The starting design is a 63-residue minibinder that meets its target, small nuclear ribonucleoprotein E, with three strands and a helix.

Target sequence: MTGRGGGGGRRVLLLPINFIFKLLQSHATVSVWLYEQLSIRIEGKIRGFDEFMNLVIDDAVEVKQITKTNDKETRRPLGQILLKGDNVSLIQSLTG

Starting design: PIRFNGDYSREIVAVEPDSPRILRVSWLLENPNGEYLVILRVRRDEDPYDALERFLAAVDAAQ

Computed backbone of the complex, before any changes:
Amino acid sequence: MTGRGGGGGRRVLLLPINFIFKLLQSHATVSVWLYEQLSIRIEGKIRGFDEFMNLVIDDAVEVKQITKTNDKETRRPLGQILLKGDNVSLIQSLTG
Amino acid sequence: PIRFNGDYSREIVAVEPDSPRILRVSWLLENPNGEYLVILRVRRDEDPYDALERFLAAVDAAQ
């Protein structure tokens, strides 16, 4: 307590792995971008992860983005998947 | 565009198994508009910040 924990809501510098844990605990729906595949994203809820960023995704949906050559977003349910960390390029929350 | 204009944290995730001079590095970018975790392959002899800026520029151009 002597250090007092903080200045009240300022920037919190989470490590990247702790961000993933936060997303898991909050039941966030996330969008995961794939290495060298900017036109395809996986959306779903993180059920598990490890230190290499391998992810178990529940209710996973493959989302093909609108591109210059494809004017229709396509969604394909995948169920539960394991997404290998070496294919993960970006993770963001869709639910806040 | 996703610009790095806030605070960040960084972790080394792994050494690439077949290319030991390449690291997988993750960043958490904390911007007012949201939080983004980015994972990139970065050569040991390059500034990781330059790799991040290249990725963000590529994302911006693809949109």
């Amino acid at each position: 307590m002597t250090g007092r924990g903080g200045g009240g809501g300022r920037r919190v510098l989470l490590l990247p792995i702790n961000f993933i844990f936060k997303l898991l605990q909050s039941h966030a729906t996330v969008s995961v971008w794939l290495y060298e595949q900017l036109s395809i994203r996986i959306e779903g809820k993180i059920r598990g992860f490890d230190e290499f960023m391998n992810l178990v995704i529940d209710d996973a949906v493959e989302v093909k983005q609108i591109t210059k050559t494809n004017d229709k977003e396509t969604r394909r349910p995948l169920g539960q998947i394991l997404l290998k960390g070496d294919n993960v390029s970006l993770i963001q929350s869709l639910t806040g | 565009p996703i610009r790095f204009n806030g605070d960040y944290s960084r972790e080394i995730v792994a050494v690439e198994p077949d290319s030991p001079r390449i690291l997988r590095v993750s960043w958490l970018l904390e911007n007012p508009n949201g939080e983004y975790l980015v994972i990139l392959r970065v050569r040991r002899d390059e500034d990781p910040y330059d790799a991040l800026e290249r990725f963000l520029a590529a994302v911006d151009a693809a949109q």

Every structure and outcome here comes from prediction, and no affinity has been measured.

The binder's third strand pairs with a target strand, L37 and I39 making backbone hydrogen bonds to target I91 and S89. The L37 side chain rests against target P16, F19 and I20, and nearby binder E35 forms a salt bridge with target K22. The first two binder strands also cover the region around target P16, while the helix sets F55 against target L90 and V59 against target W33. Edited positions are always the binder's.

Design 1 changes I to A at position 39, in the third strand, and predicted affinity is higher. Alanine keeps the backbone bond to target S89 and the contact with target M53 but no longer reaches target V88. A bulky side chain appears unnecessary for the pairing. This becomes the running best.

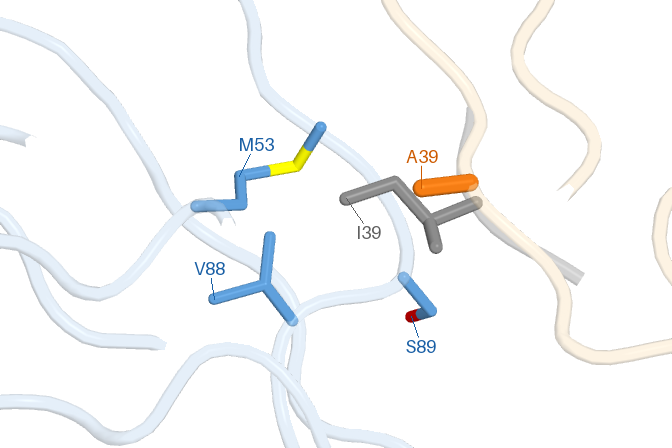
I to A at position 39, with the old side chain gray, the new one orange and target M53, V88 and S89 blue. The close-ups each come from a single predicted structure, whose polar contacts are dashed; a bond that most other predictions lack is treated as absent in the text.

Design 2 changes S to T at position 26, in the second strand. Predicted affinity rises, and the edit is kept. Both residues lie against target P16, but the pose shifts: binder V13 gains that proline, L28 loses it, and R24 moves its hydrogen bond from the backbone of target F52 to that of target V88. Threonine's preference for strands may help, as may the new seating.

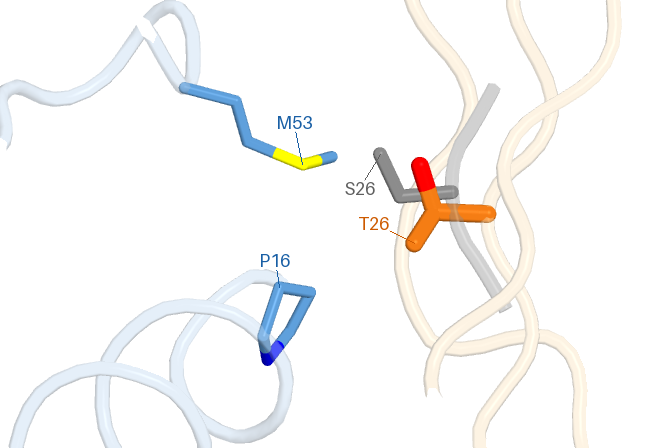
S to T at position 26, with target P16 and M53.

Design 3 combines V to L at position 13, V to A at position 15 and R to M at position 41. Predicted affinity is much lower than for the running best. In the first strand, V13 lay against target L15 and P16, whereas leucine only grazes target E51; position 15 has no stable contact either way. In the third strand, methionine touches target D86 but loses arginine's hydrogen bond to that backbone and its contact with target Y35. Either set of losses could matter.

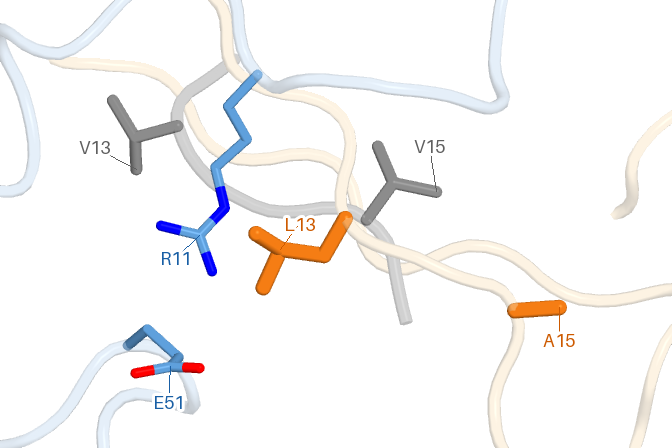
V to L at position 13 and V to A at position 15, with target R11 and E51 and the old binder overlaid on the new pose.

Design 4, A to E at position 14 in the first strand, lowers predicted affinity. Alanine brushed target P16, and glutamate finds no lasting partner. Binder V13 also loses that proline, suggesting that in this setting the edit disturbs neighbouring packing.

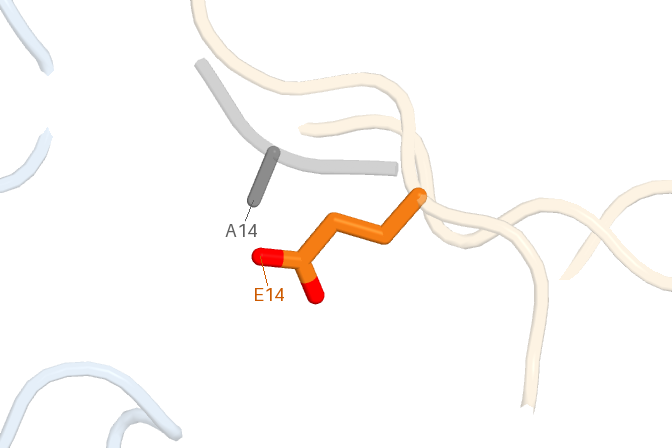
A to E at position 14, with the old binder overlaid on the new pose.

Design 5 changes I to F at position 2, F to Y at position 4 and A to Y at position 62. The result is lower predicted affinity. Loop residue I2 nestled against target W33, L90 and Q92, and neither new loop aromatic holds a contact. Y62, on the helix, reaches target L38, S39 and T67, apparently without making up the difference.

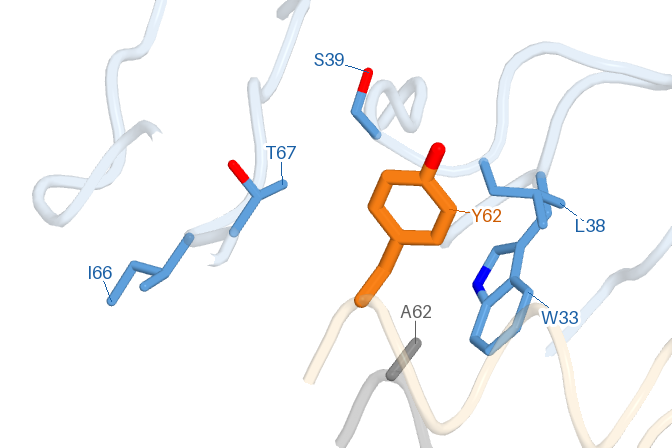
A to Y at position 62, with target W33, L38, S39, I66 and T67.

Design 6 changes E to L at position 11, in the first strand, and predicted affinity falls. Neither side chain engages the target consistently, so the contacts leave this unexplained. Design 2 remains the running best.

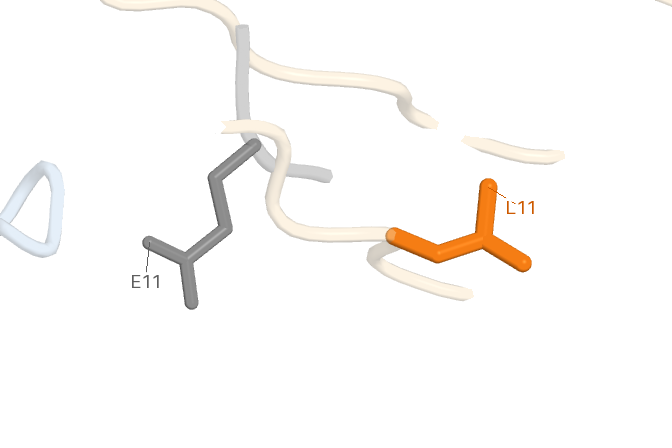
E to L at position 11, with the old binder overlaid on the new pose.

Design 7 brings together I to V at position 2, I to G at position 12, A to E at position 14 and L to V at position 28. Predicted affinity is higher, and all four carry forward. E14 now lies against target L15 and P16, and second-strand V28 reaches target L14, P16 and F19, where leucine met only F19. V2 gives up the loop's contacts, while the helix gains target L38. Since E14 was unfavourable alone, its fit seems to depend on its companions. Smaller residues at 12 and 28 may let the sheet settle differently, but no single edit can take the credit.

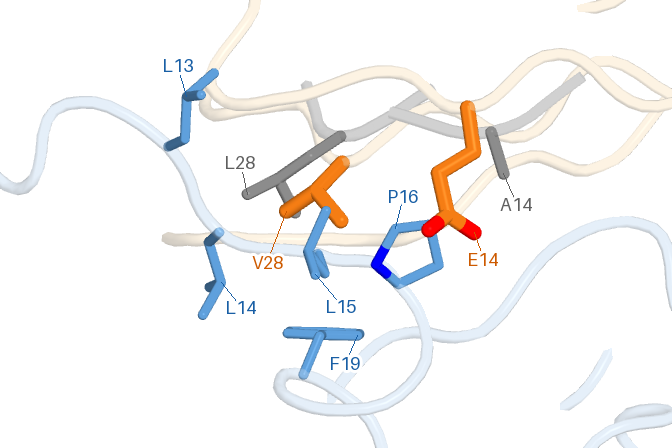
L to V at position 28 and A to E at position 14, with target L13, L14, L15, P16 and F19.

Design 8 changes R to I at position 10, in the first strand. Predicted affinity drops sharply. Neither residue has a stable target partner, yet binder E14 loses target P16 and binder V59 loses target L38 and L90. The effect is presumably indirect, through the binder's shape or seating.

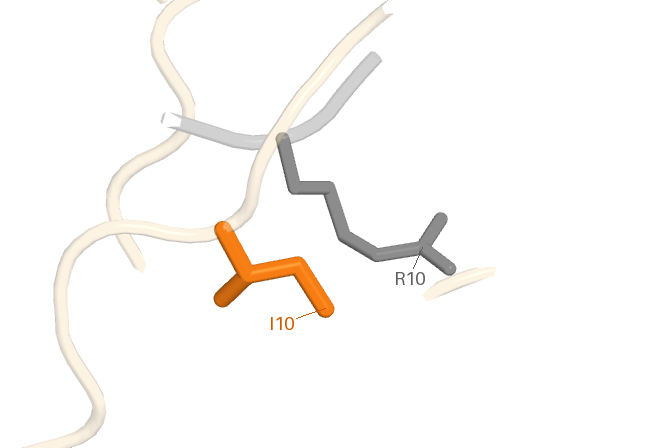
R to I at position 10, with the old binder overlaid on the new pose.

Design 9, L to M at position 56 in the helix, has lower predicted affinity. A faint contact with target L90 disappears, and neighbouring binder F55 comes away from target L38 and S89. Although binder V2 gains contacts, the more flexible methionine may support the helix's placement less well.

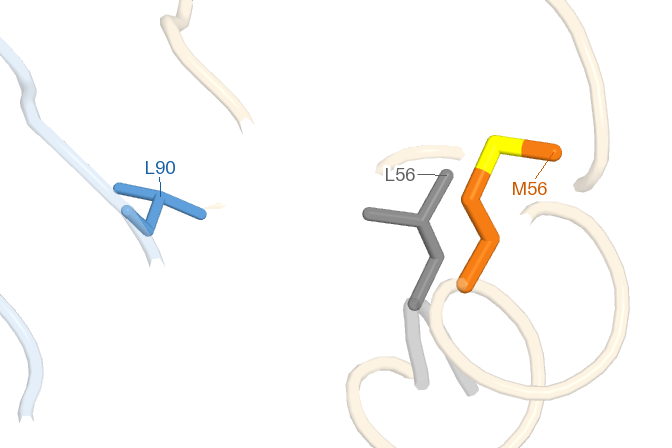
L to M at position 56, with target L90.

Design 10 changes L to R at position 37, in the third strand, and predicted affinity is far lower. Leucine filled a hydrophobic patch formed by target P16, F19, I20, M53 and I91. With arginine, the binder cannot be placed reliably, so there are no new contacts to read. The cost of burying a charge among those side chains is a likely cause.

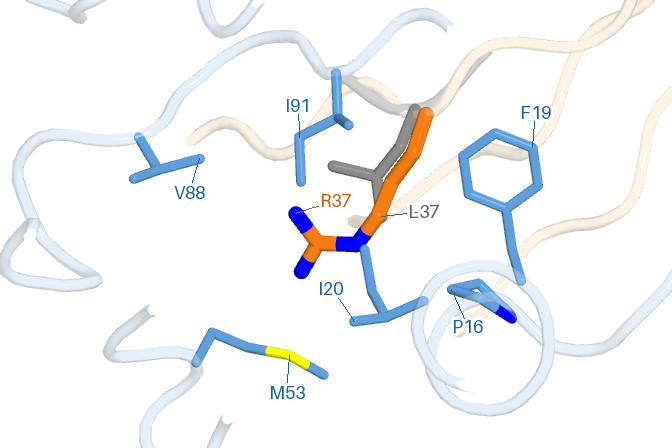
L to R at position 37, with target P16, F19, I20, M53, V88 and I91.

Design 11 changes D to Y at position 18, E to Q at position 30 and E to Q at position 35. Predicted affinity is much higher, making this the running best. First-strand D18 had no regular partner, whereas tyrosine both leans on target D86 and hydrogen bonds to it. Third-strand Q35 stays against target F19 and replaces the salt bridge to target K22 with a hydrogen bond. Position 30 stays out of contact. Y18 is the most visible gain, but the edits also remove three negative charges, and their contributions cannot be separated.

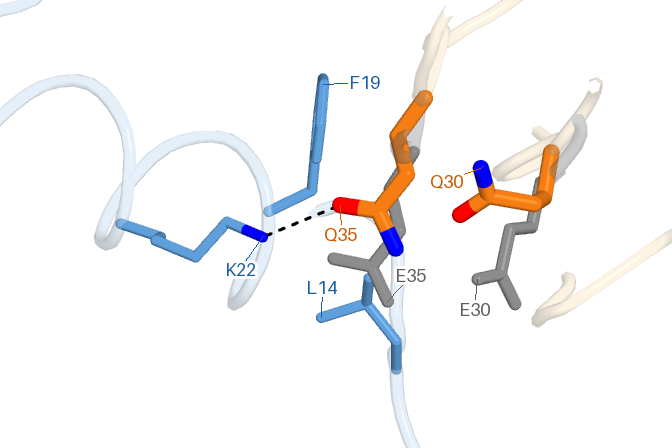
E to Q at positions 35 and 30, with target L14, F19 and K22.

Design 12 combines V to A at position 15, E to L at position 16, R to A at position 24 and Q to R at position 35. Together they lower predicted affinity. Contacts at 15 and 16 hardly change. In the running best, R24 bonds to the backbone of target F52 and rests on target M53, and alanine does neither. R35 keeps target F19 but loses the bond to target K22, as might be expected of two positive side chains.

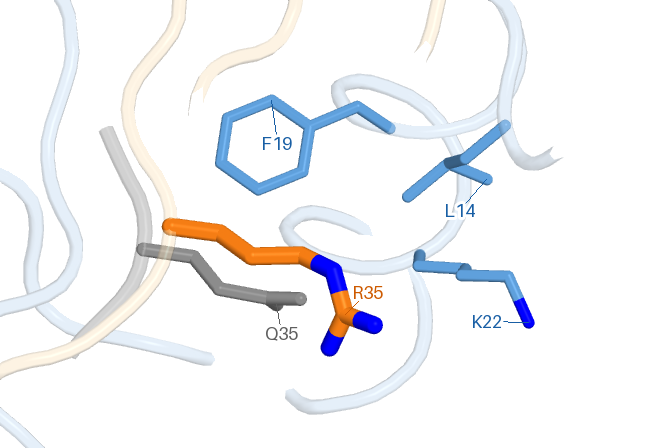
Q to R at position 35, with target L14, F19 and K22.

Design 13 changes Y to F at position 36, in the third strand, and predicted affinity is lower. The ring keeps target Q92 and adds target L90, while binder V2 loses target W33. These contacts do not clearly explain why removing the hydroxyl is costly.

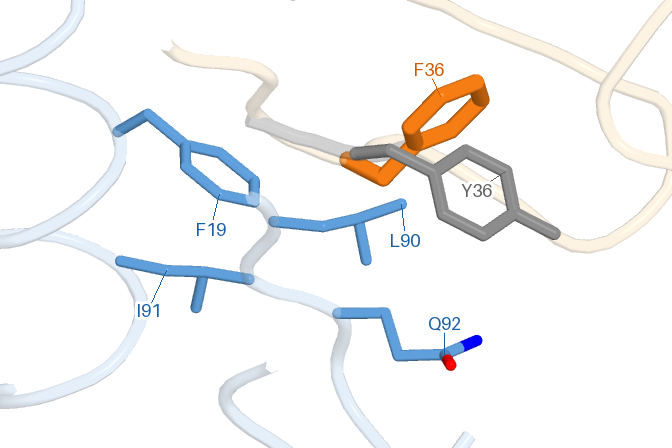
Y to F at position 36, with target F19, L90, I91 and Q92.

Design 14, G to F at position 12 in the first strand, gives much lower predicted affinity. Glycine skimmed target V12, L14 and P16. Phenylalanine presses on target L15 and the pose shifts, with binder Q35 losing its bond to target K22 and binder V2 leaving target W33. The ring seems to fit only by displacing the binder.

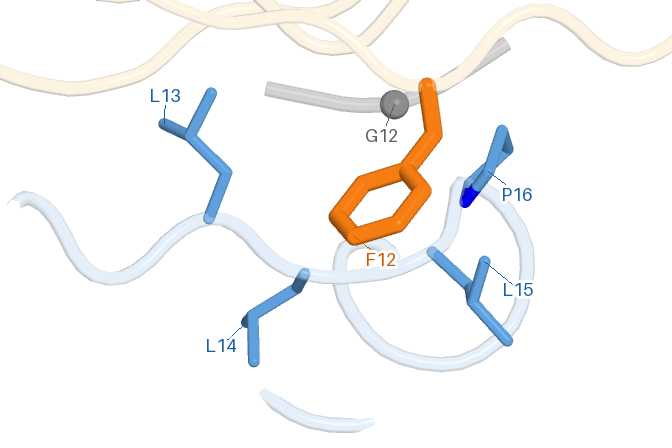
G to F at position 12, with target L13, L14, L15 and P16 and the old binder overlaid on the new pose.

Design 15 changes R to T at position 24, W to V at position 27 and Y to L at position 36. Predicted affinity falls steeply. Threonine loses arginine's hold on target F52 and M53, position 27 still only grazes target P16, and L36 touches target L90 and Q92 as phenylalanine did. Binder R41 also trades target Y35 and D86 for backbone partners at target G85 and V88. The result echoes designs 12 and 13, though losing tryptophan could also affect the binder's own fold.

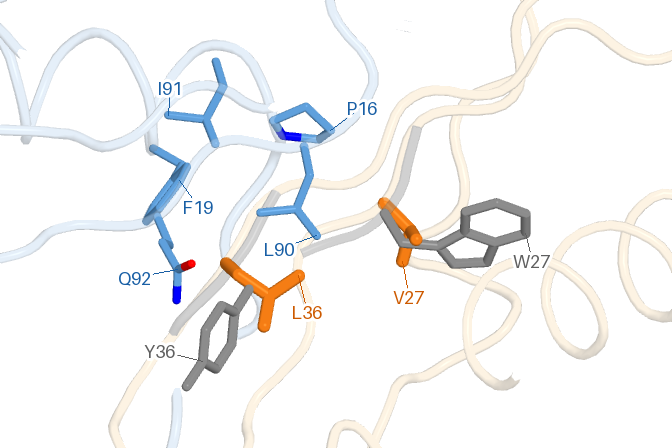
Y to L at position 36 and W to V at position 27, with target P16, F19, L90, I91 and Q92.

Design 16 changes E to H at position 11, leaving predicted affinity about the same. Both residues merely brush the target loop around L13 and L14, consistent with a peripheral role. The edit is not carried forward.

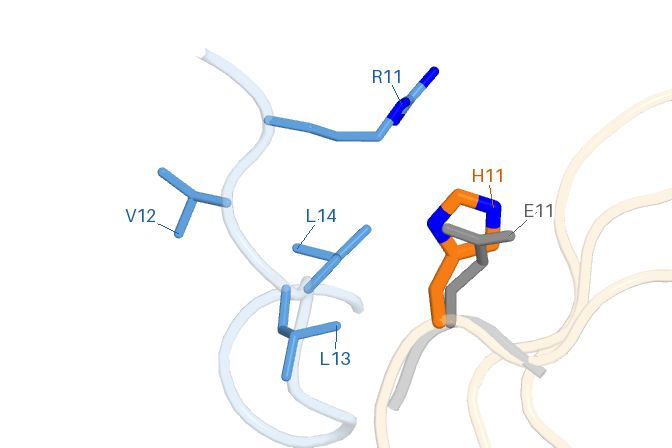
E to H at position 11, with target R11, V12, L13 and L14.

Design 17 combines R to A at position 10, Y to E at position 18, W to F at position 27 and A to P at position 39. Predicted affinity comes out far lower. E18 puts a negative charge beside target D86, where tyrosine made a hydrogen bond. P39 touches target M53, V88 and S89, but proline has no backbone NH, and the strand-pairing bond to S89 is gone. Both are plausible penalties. A10 and F27 hold no target contact, though indirect effects remain possible.

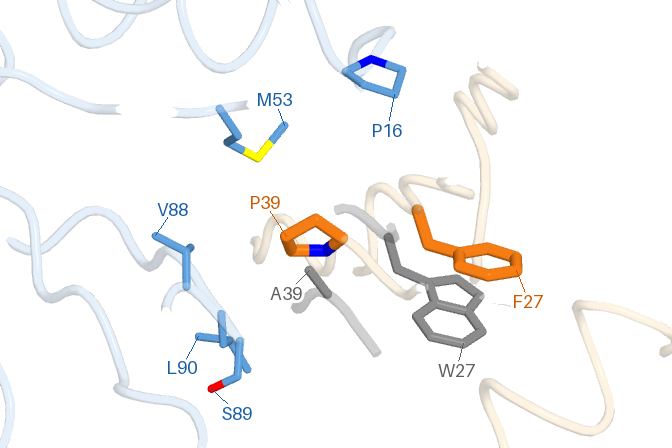
A to P at position 39 and W to F at position 27, with target P16, M53, V88, S89 and L90.

Design 18 changes E to A at position 14, Y to L at position 18, V to L at position 28 and Q to E at position 35. The predicted loss of affinity is large. A14 keeps target P16 but loses target L15, and L18 no longer engages target D86. L28 meets the same partners as valine, and E35 restores the salt bridge to target K22. That bridge does not rescue the combination, and the losses at 14 and 18 are the likelier explanation.

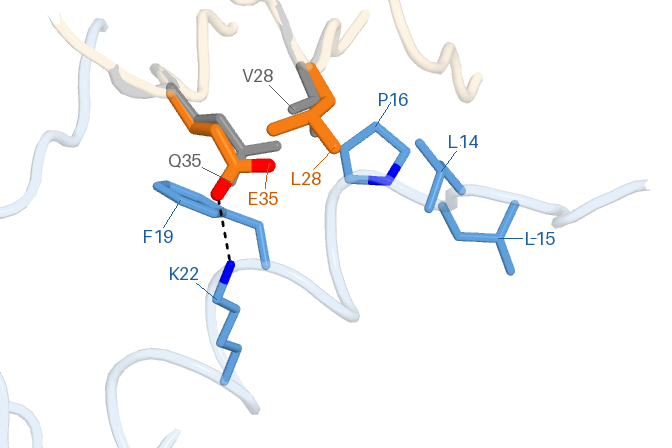
V to L at position 28 and Q to E at position 35, with target L14, L15, P16, F19 and K22.

Design 11 is the best overall, carrying its own edits and those of designs 1, 2 and 7. Its predicted affinity is much higher than that of the starting design, and its interface is modelled with confidence.

Final design: PVRFNGDYSREGVEVEPYSPRILRVTWVLQNPNGQYLVALRVRRDEDPYDALERFLAAVDAAQ

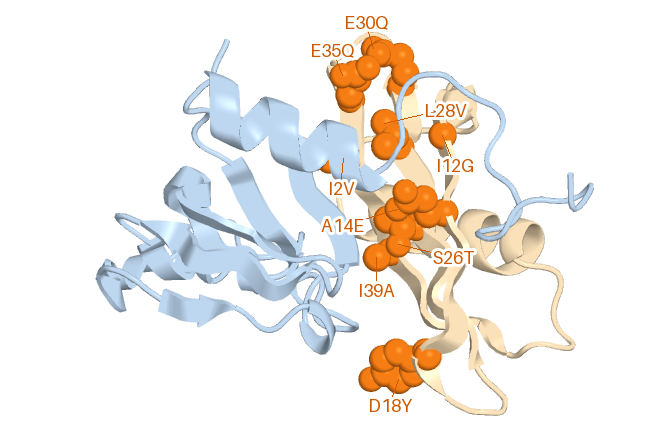
The whole final complex, with the target pale blue, the binder pale orange and side chains that differ from the start as orange spheres.

The predictions favor a binder that pairs a strand with target S89 and I91 and covers the hydrophobic surface around target P16 and F19. On the pairing strand, that means leucine at 37, a small residue with a free backbone NH at 39, and tyrosine rather than phenylalanine at 36. On the adjacent strand, the compact, branched T26 and V28 sit over target P16. Glycine at 12 is preferred to a bulky ring, and E14 fits only with accompanying edits. Binder V2 and V59 cover target W33.

Around this core, the favored design has side chains that can donate hydrogen bonds: Y18 to target D86, Q35 to target K22 (as an acceptor in this case), R24 to the backbone of target F52 and R41 to the backbone of target D86. The evidence for these four comes from combined edits. The predictions disfavor a positive charge at 37 and, less directly, proline at 39, an acid beside target D86 and short replacements for R24. They also argue for care at R10 and L56, where single edits lower predicted affinity despite little or no direct contact with the target.